Biochemist: Which surface of elongation factor 1-beta from Thermoplasmatales does this nanobody cover? I have the two sequences, each numbered sequentially rather than by an antibody scheme.

Target: MFAITADSQGRDIMGDVAVVLKILPESADVSMEELMDKIREKIKPLCEINKSYLEEIGFGLKAIKFEVIVPDEEGKIDRVEEAISAINGVAQVDSEDVTLV

Starting nanobody: QVQLQESGGGLVQAGGSLKLSCTASGLSSDVFALGWFRQIARKKREFVASILYETDRANYLDSVKGRFIISRDDAKNTLYLQMNSLKPEDTAVYYCAALDRSDLYPGGDLFTYWGQGTQVTVSS

Co-folded model of the target and the binder:
């Protein structure tokens, strides 16, 4: 099965990438639900969001995880990361587990 | 090479105070947080306090809030834990730790460096 077939939205997609984004907050006192909502709002026009959850990272801190589907095109993942990095309350964004789908 | 060395542990009576120090060397520019953990005999290592490297915002285990104060001195590369109103339940080996990113792979996995530990004993 090839990724070049049109999806249910009628787009001609040559392939997508599943990306796990890991977001570190600036403080343990930041409302994680509010920060997750801001992230969703910012990236919704850039990618498809499969799921989001919190991960314990120790030191009294949690990371926010987003599993997203991004077009397999140059700069697309970077654009998502940049949008998240610009949000107040975000200290760091990294992509993990990049997989062609 | 990251090295963390604790000092300042010892024996103290309940209600007393101790100040722990941790000197750090070799920390990368990607250090995210510094912290203190403790291990009570036959229990898992427990988070006590942390401080975010860039902002100095502190986080505490609920049971030590108001009694313990984490701080650091950048000029001396030293992390501190001021422990006040000590209780016998605070008896443990205290470890300094640093949360840093691994430079080995894309994706920036987090890695924890640990010190050797210093014993704090609080007598009733």
């Amino acid at each position: 099965m090839f990724a070049i077939t049109a999806d249910s939205q009628g787009r001609d997609i040559m392939g997508d990438v599943a990306v796990v984004l890991k977001i570190l907050p600036e403080s343990a006192d930041v409302s994680m639900e509010e920060l997750m909502d801001k992230i969703r709002e910012k990236i919704k026009p850039l990618c498809e969001i499969n799921k989001s959850y919190l991960e314990e990272i120790g030191f009294g801190l949690k990371a926010i995880k987003f599993e997203v589907i991004v077009p397999d095109e140059e700069g697309k993942i970077d654009r998502v990361e940049e949008a998240i990095s610009a949000i107040n309350g975000v200290a760091q964004v990294d992509s993990e587990d990049v997989t062609l789908v | 090479q990251v090295q963390l060395q604790e000092s300042g542990g010892g024996l103290v009576q309940a209600g007393g105070s101790l100040k722990l120090s941790c000197t750090a060397s070799g920390l990368s520019s990607d250090v995210f947080a510094l912290g203190w953990f403790r291990q009570i005999a036959r229990k898992k290592r427990e988070f006590v306090a942390s401080i975010l490297y860039e902002t100095d915002r502190a986080n505490y285990l609920d049971s030590v809030k108001g009694r313990f104060i984490i701080s650091r001195d950048d000029a001396k590369n030293t992390l501190y834990l001021q422990m006040n109103s000590l209780k016998p339940e605070d008896t443990a080996v205290y470890y300094c730790a640093a949360l840093d990113r691994s430079d080995l792979y894309p994706g920036g996995d987090l890695f924890t460096y640990w010190g050797q530990g210093t014993q704090v004993t609080v007598s009733s």

Structural biologist: It covers a patch of strands and two adjoining loops. The target's F59 sits among the binder's A33, F37, F47, S50, A97, L99 and T112. The binder's F32 lies on target L24 and L61, while CDR2 meets the target loop from E26 to A28. All the structures and effects here are computed, not measured. Each round is compared with the reference, the best design so far.

Biochemist: Round 1 is A33E+N59D+R101I. The binder's A33 rests on target F59, its N59 on A28, and its R101 grazes Q92 and D94. What happens?

Structural biologist: The trio is predicted to weaken binding greatly, and no reliable pose emerges. A charged glutamate against the F59 ring may be costly, but the three replacements cannot be separated.

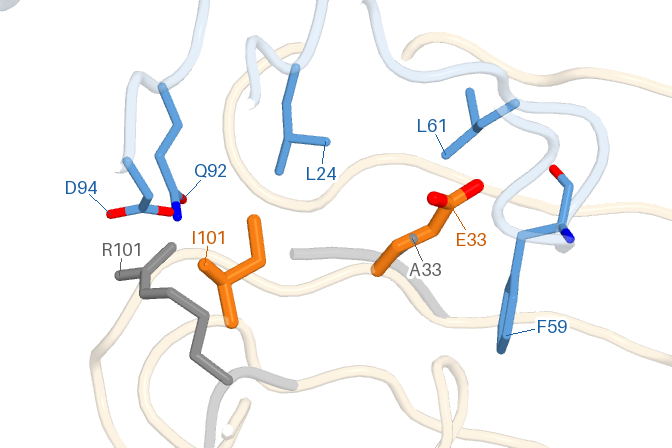
A33E and R101I, laid onto the earlier pose near target L24, F59, L61, Q92 and D94, with old side chains gray, new ones orange and target residues blue. The close-ups each come from a single predicted structure, whose polar contacts are dashed; the discussion ignores those that don't recur across predictions.

Biochemist: Round 2 tries L104I, at a CDR3 position with no consistent target contact.

Structural biologist: Predicted binding is essentially unchanged. Isoleucine finds no steady partner either, which probably explains the indifference.

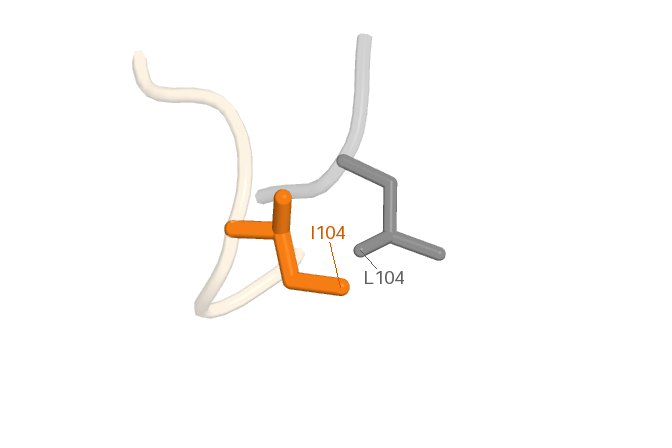
L104I, with no target residue near enough to be drawn.

Biochemist: What about S50Y+A97M+G107K in round 3? The binder's S50 and A97 both touch target F59, with S50 also hydrogen bonding to its backbone. G107 brushes target E96.

Structural biologist: They are predicted to weaken binding, and the pose becomes uncertain. Two larger side chains could crowd F59, and the serine's hydrogen bond would probably go, though the lysine may contribute too.

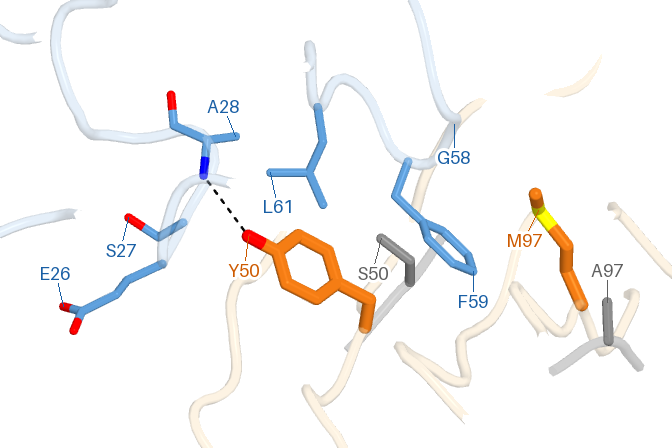
S50Y and A97M near target E26, S27, A28, F59 and L61.

Biochemist: Round 4 is L110Y. That CDR3 leucine only skims target K22, L24 and I57.

Structural biologist: It makes little difference to predicted binding. The tyrosine settles against L24, so a ring seems to fit without adding much. The starting design remains the reference.

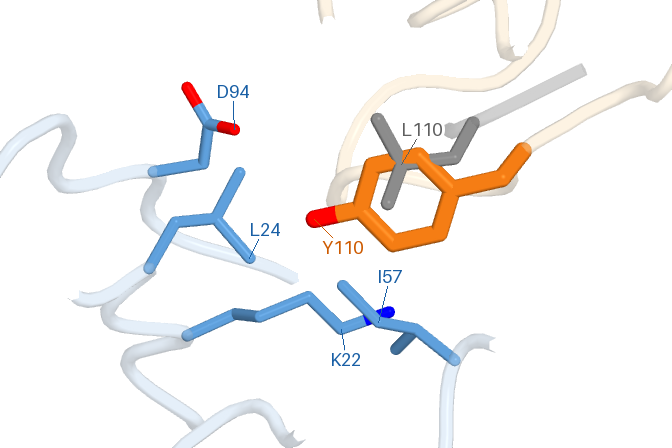
L110Y beside target K22, L24, I57 and D94.

Biochemist: Round 5 brings F32Y, in CDR1, where the phenylalanine lies across target L24 and L61.

Structural biologist: This is predicted to strengthen binding, and it becomes the reference. Tyrosine keeps both contacts, adds target I57 and hydrogen bonds to the backbone of P25. The ring presumably preserves the hydrophobic fit while the hydroxyl anchors it. Elsewhere, binder R57 forms a salt bridge with target D29 and binder R101 reaches L24, while CDR2 loses packing on E26, S27 and A28.

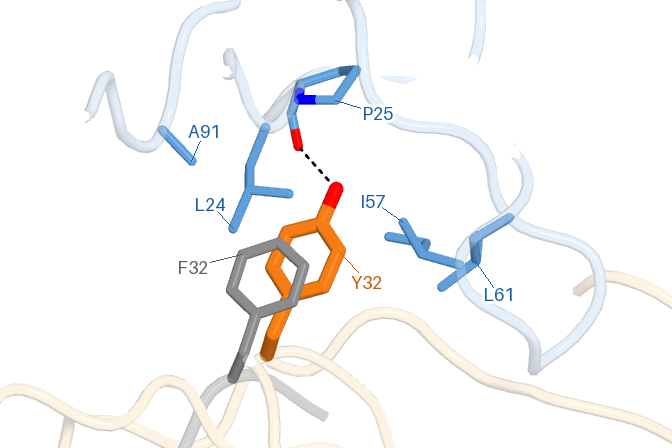
F32Y among target L24, P25, I57, L61 and A91.

Biochemist: Round 6 combines R57S+L110D+T112A. Binder R57 has that salt bridge, L110 now leans on target L24 and I57, and T112 touches F59.

Structural biologist: Together they are predicted to weaken binding. The serine hydrogen bonds to target S27 and the backbone of A28, and the alanine still meets F59. The aspartate makes no lasting contact, although other parts of CDR3 gain some. Trading a hydrophobic contact for a charge at 110 is a plausible cause, but it is not isolated.

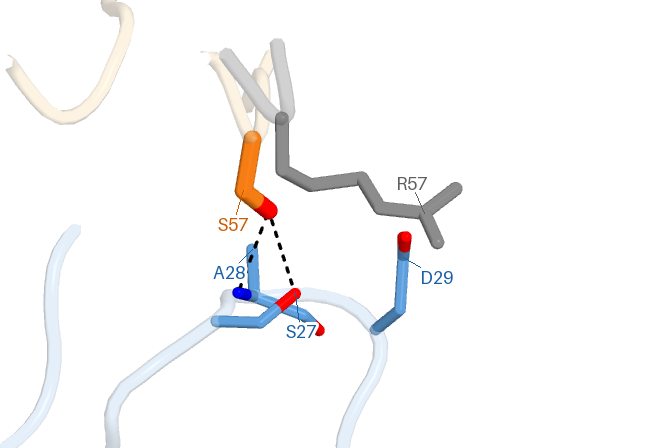
R57S beside target S27, A28 and D29.

Biochemist: And L52F+G108S+L110D in round 7? Binder L52 touches target L61, the backbone of G108 hydrogen bonds to K22, and L110 sits on L24 and I57.

Structural biologist: The set is predicted to weaken binding sharply, leaving no dependable pose. L110D recurs, which adds to the suspicion, but losing the glycine's flexibility or enlarging residue 52 could also matter.

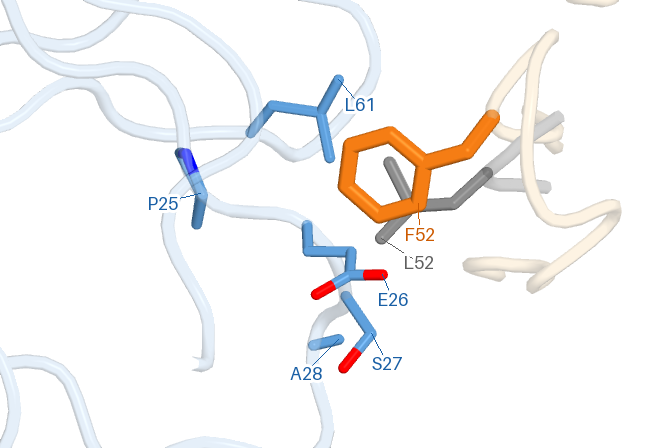
L52F near target P25, E26, S27, A28 and L61.

Biochemist: Round 8 is A98V+L110W+T112I. Binder A98 hardly reaches target F59, T112 rests against it, and L110 has the same two partners.

Structural biologist: These are predicted to weaken binding by a wide margin. Yet the tryptophan covers target K22, L24 and I57, the isoleucine stays on F59, and the valine remains marginal. The contacts do not explain the loss, though three larger side chains might strain CDR3.

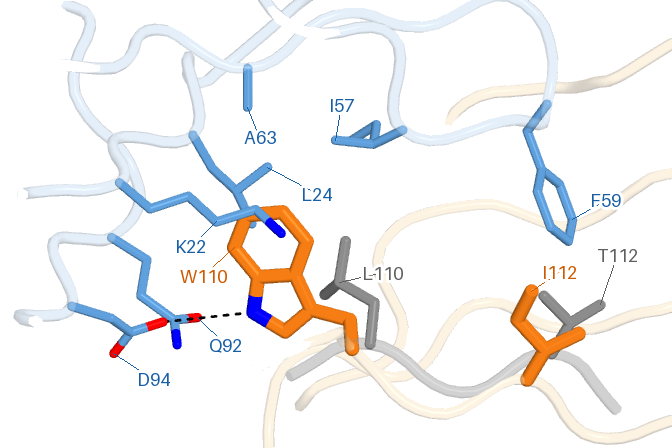
L110W and T112I near target K22, L24, I57 and F59.

Biochemist: In round 9, R101F replaces a CDR3 arginine that lies against target L24 and Q92 and hydrogen bonds to Q92.

Structural biologist: The swap is predicted to weaken binding. Phenylalanine keeps both packing contacts but cannot make the hydrogen bond. This spot, near the acidic target D94, seems to prefer a polar, positive tip.

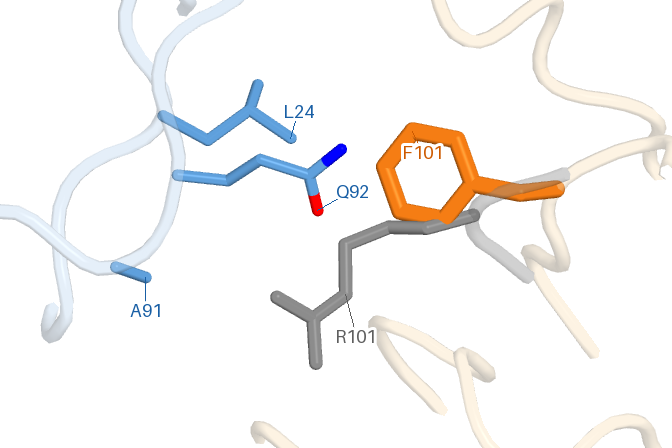
R101F beside target L24, A91 and Q92.

Biochemist: Round 10 is A97G. How much does the binder alanine's contact with target F59 matter?

Structural biologist: Removing that one methyl group is predicted to weaken binding. Glycine scarcely reaches the ring, so it probably leaves a gap in the pocket, and it may also loosen the base of CDR3.

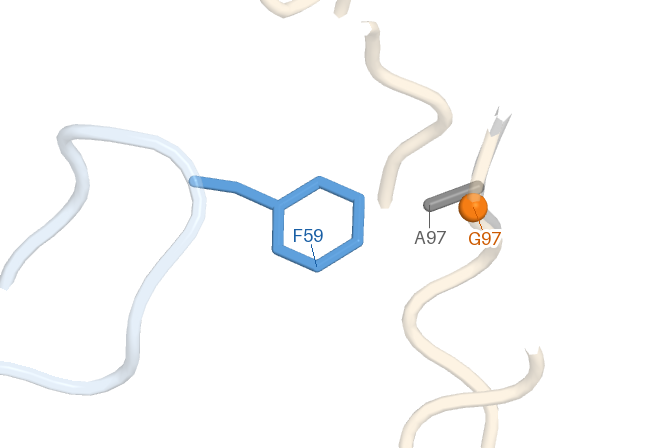
A97G beside target F59.

Biochemist: Round 11 takes R57S alone, replacing the CDR2 arginine paired with target D29.

Structural biologist: By itself it is predicted to strengthen binding, so the reference now carries F32Y+R57S. Serine nestles against target S27 and hydrogen bonds to it and to the backbone of A28. Short polar contacts apparently suit this loop better than a long, flexible salt bridge. The gain comes even though binder R101 leaves L24 and binder D109 lies near target E96. It also suggests that round 6 suffered from its other replacements.

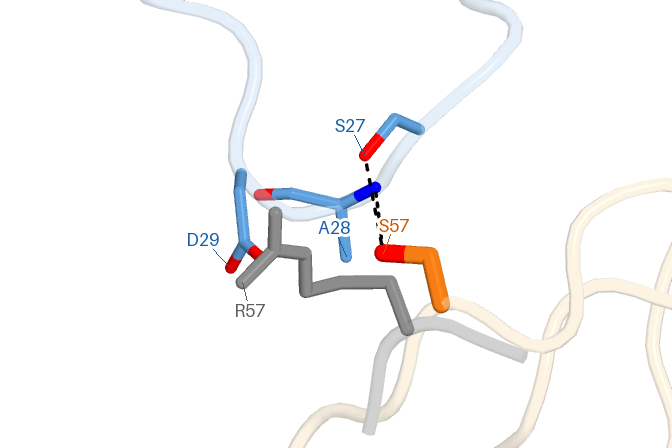
R57S next to target S27, A28 and D29.

Biochemist: Round 12 tests G35Q, at a binder glycine just within reach of target F59.

Structural biologist: It is predicted to weaken binding severely, and no trustworthy pose remains. Having no side chain here probably leaves room for F59, and glutamine would intrude on that space.

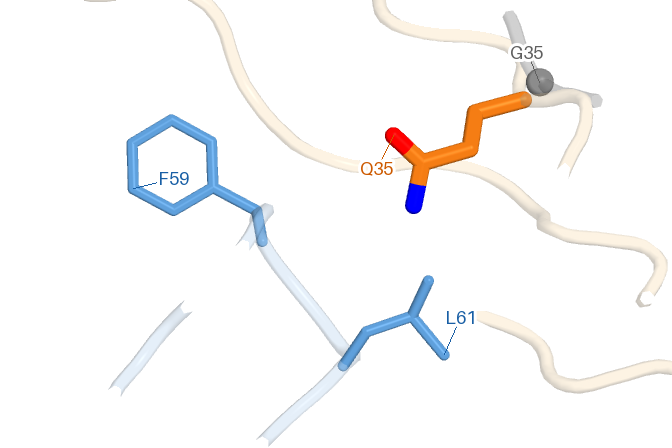
G35Q near target F59 and L61.

Biochemist: Round 13 is Y32V. The binder's tyrosine currently touches target L24 and L61 and hydrogen bonds to the P25 backbone.

Structural biologist: Valine is predicted to weaken binding substantially. It retains only L24, and binder S57 loses its bond to target A28, despite some new packing nearby. Hydrophobicity alone seems insufficient here: the position needs a ring's reach, preferably with the hydroxyl.

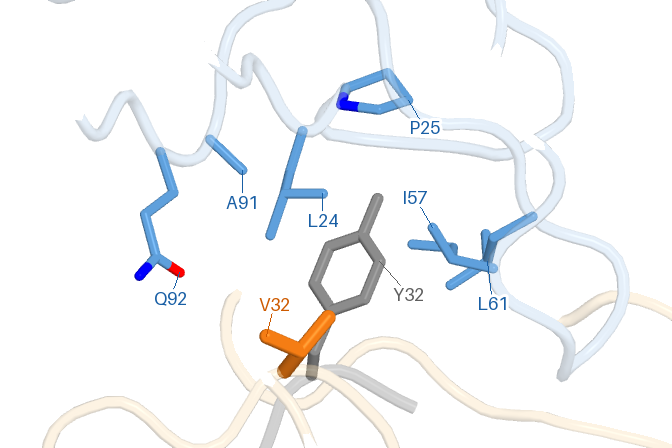
Y32V among target L24, P25, I57 and L61.

Biochemist: What does D109I do in round 14? That CDR3 aspartate sits close to another negative charge, target E96.

Structural biologist: It is predicted to weaken binding. The like-charge pairing disappears, but isoleucine gains no regular contact, so the contacts offer no explanation. A branched, greasy side chain may simply suit this loop poorly.

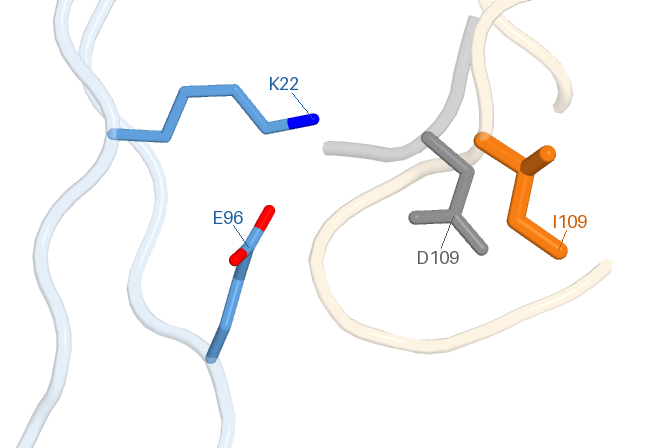
D109I near target K22 and E96.

Biochemist: Round 15 is L34E+G107Y+L110F. Binder L34 grazes target F59, G107 skims D94, S95 and E96, and L110 rests on L24 and I57.

Structural biologist: The combination is predicted to weaken binding. The phenylalanine keeps only L24, the new tyrosine finds no stable partner, and the glutamate stays peripheral to F59. Position 34 usually points into the nanobody core, where a charge could be disruptive, but blame cannot be assigned.

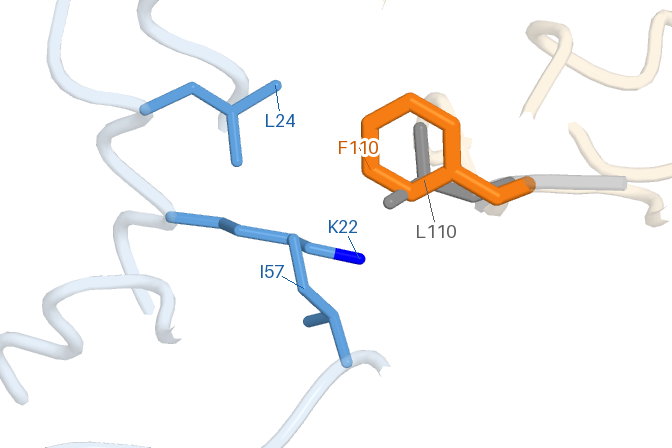
L110F beside target K22, L24 and I57.

Biochemist: Round 16 has A33V+A58T+G108A. Binder A33 now only brushes target F59 and L61, A58 has no steady partner, and G108 lightly touches K22 and D94.

Structural biologist: They are predicted to weaken binding, even though contacts grow. The valine presses on target F59 and L61, the new alanine meets D94 and E96, and the threonine grazes A28. Extra contact need not mean a better fit, and the cause remains unclear.

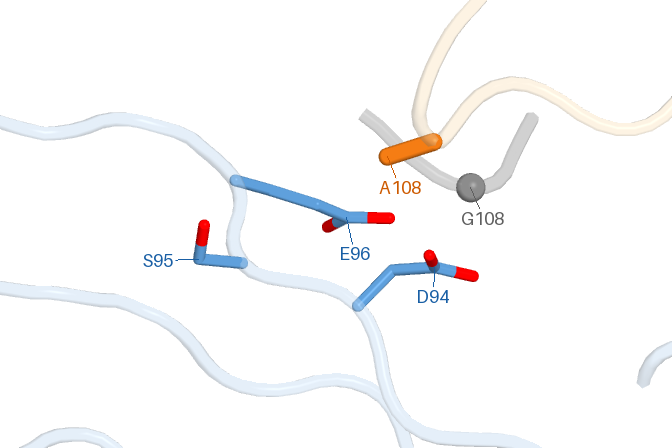
G108A beside target D94, S95 and E96.

Biochemist: Round 17 is D109S, again at the binder aspartate near target E96.

Structural biologist: Predicted binding stays about level, and the reference stands. Serine has no persistent contact, and binder E54 now lies near the like-charged target E26. Since neither replacement at 109 helps, repulsion from E96 is probably a minor matter. Isoleucine's penalty more likely reflects its shape or hydrophobicity.

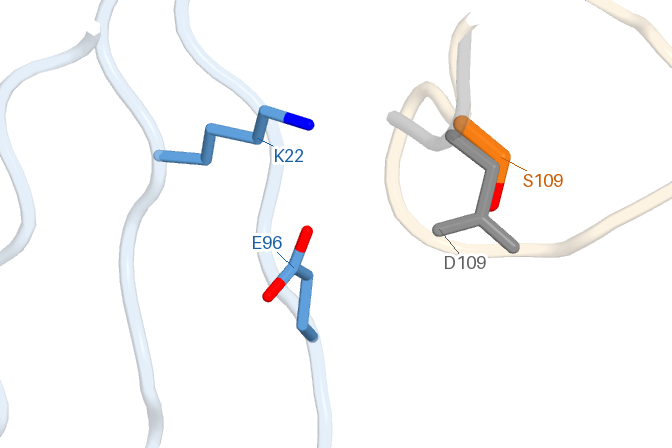
D109S near target K22 and E96.

Biochemist: Round 18 is L52F+E54R+T112A. Binder L52 touches target S27 and L61, E54 has no consistent contact, and T112 lies against F59.

Structural biologist: This set is predicted to strengthen binding and becomes the reference. The phenylalanine spreads over target E26, S27, A28 and L61, and the arginine forms a salt bridge with E26. The alanine all but lets go of F59. Binder T55 gains contact with S27, while S57 loses its hydrogen bond there. Broader coverage and a complementary charge are plausible reasons, but no replacement earns individual credit. L52F and T112A each appeared in a losing combination earlier, so context matters.

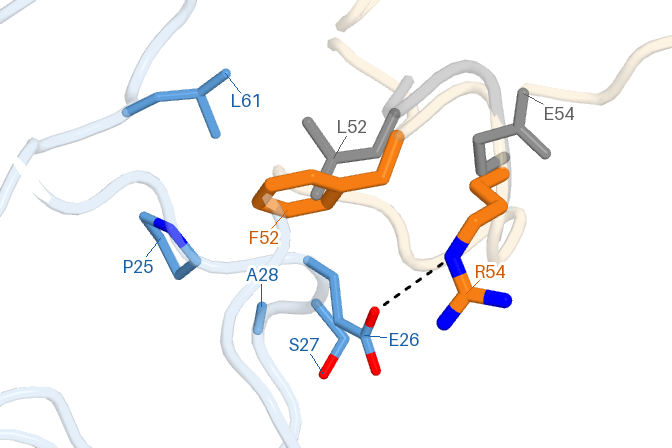
L52F and E54R near target P25, E26, S27, A28 and L61.

Biochemist: Which design is best overall?

Structural biologist: That one, carrying F32Y+L52F+E54R+R57S+T112A. It is predicted to bind far more strongly than the start, with moderate confidence in the modelled interface.

Final nanobody: QVQLQESGGGLVQAGGSLKLSCTASGLSSDVYALGWFRQIARKKREFVASIFYRTDSANYLDSVKGRFIISRDDAKNTLYLQMNSLKPEDTAVYYCAALDRSDLYPGGDLFAYWGQGTQVTVSS

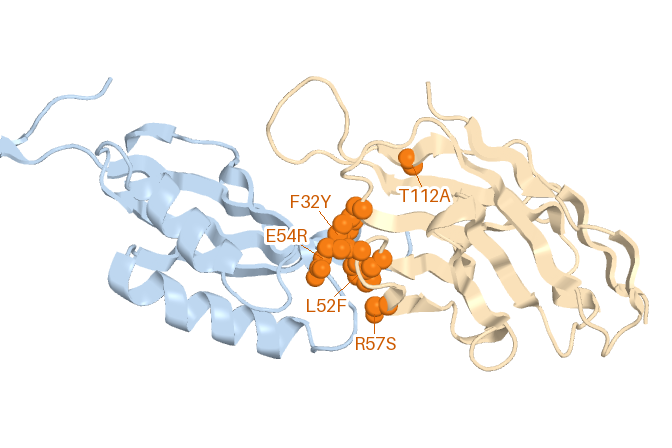
The final complex, with the target pale blue, the binder pale orange and side chains that differ from the start as orange spheres.

Biochemist: So what does this target want from a binder?

Structural biologist: The predictions favor a snug pocket for target F59, lined by binder F37, F47, A97 and L99, with S50 bonding to its backbone and glycine at 35 leaving room. They favor tyrosine at binder position 32, spanning target L24 and L61 and bonding to the P25 backbone. Along the target's E26 to A28 loop, they favor serine at binder 57 and, with evidence only in combination, a ring at 52 and a positive charge at 54. Binder 101 does better as arginine, which ends up pairing with target Q92 and D94, and leucine at 110 is enough to cover L24.

They disfavor filling position 35, shrinking 32 or 97, and putting hydrophobic replacements at 101 or 109. Less certainly, they argue against added bulk or charge around target F59 and against aspartate at binder 110.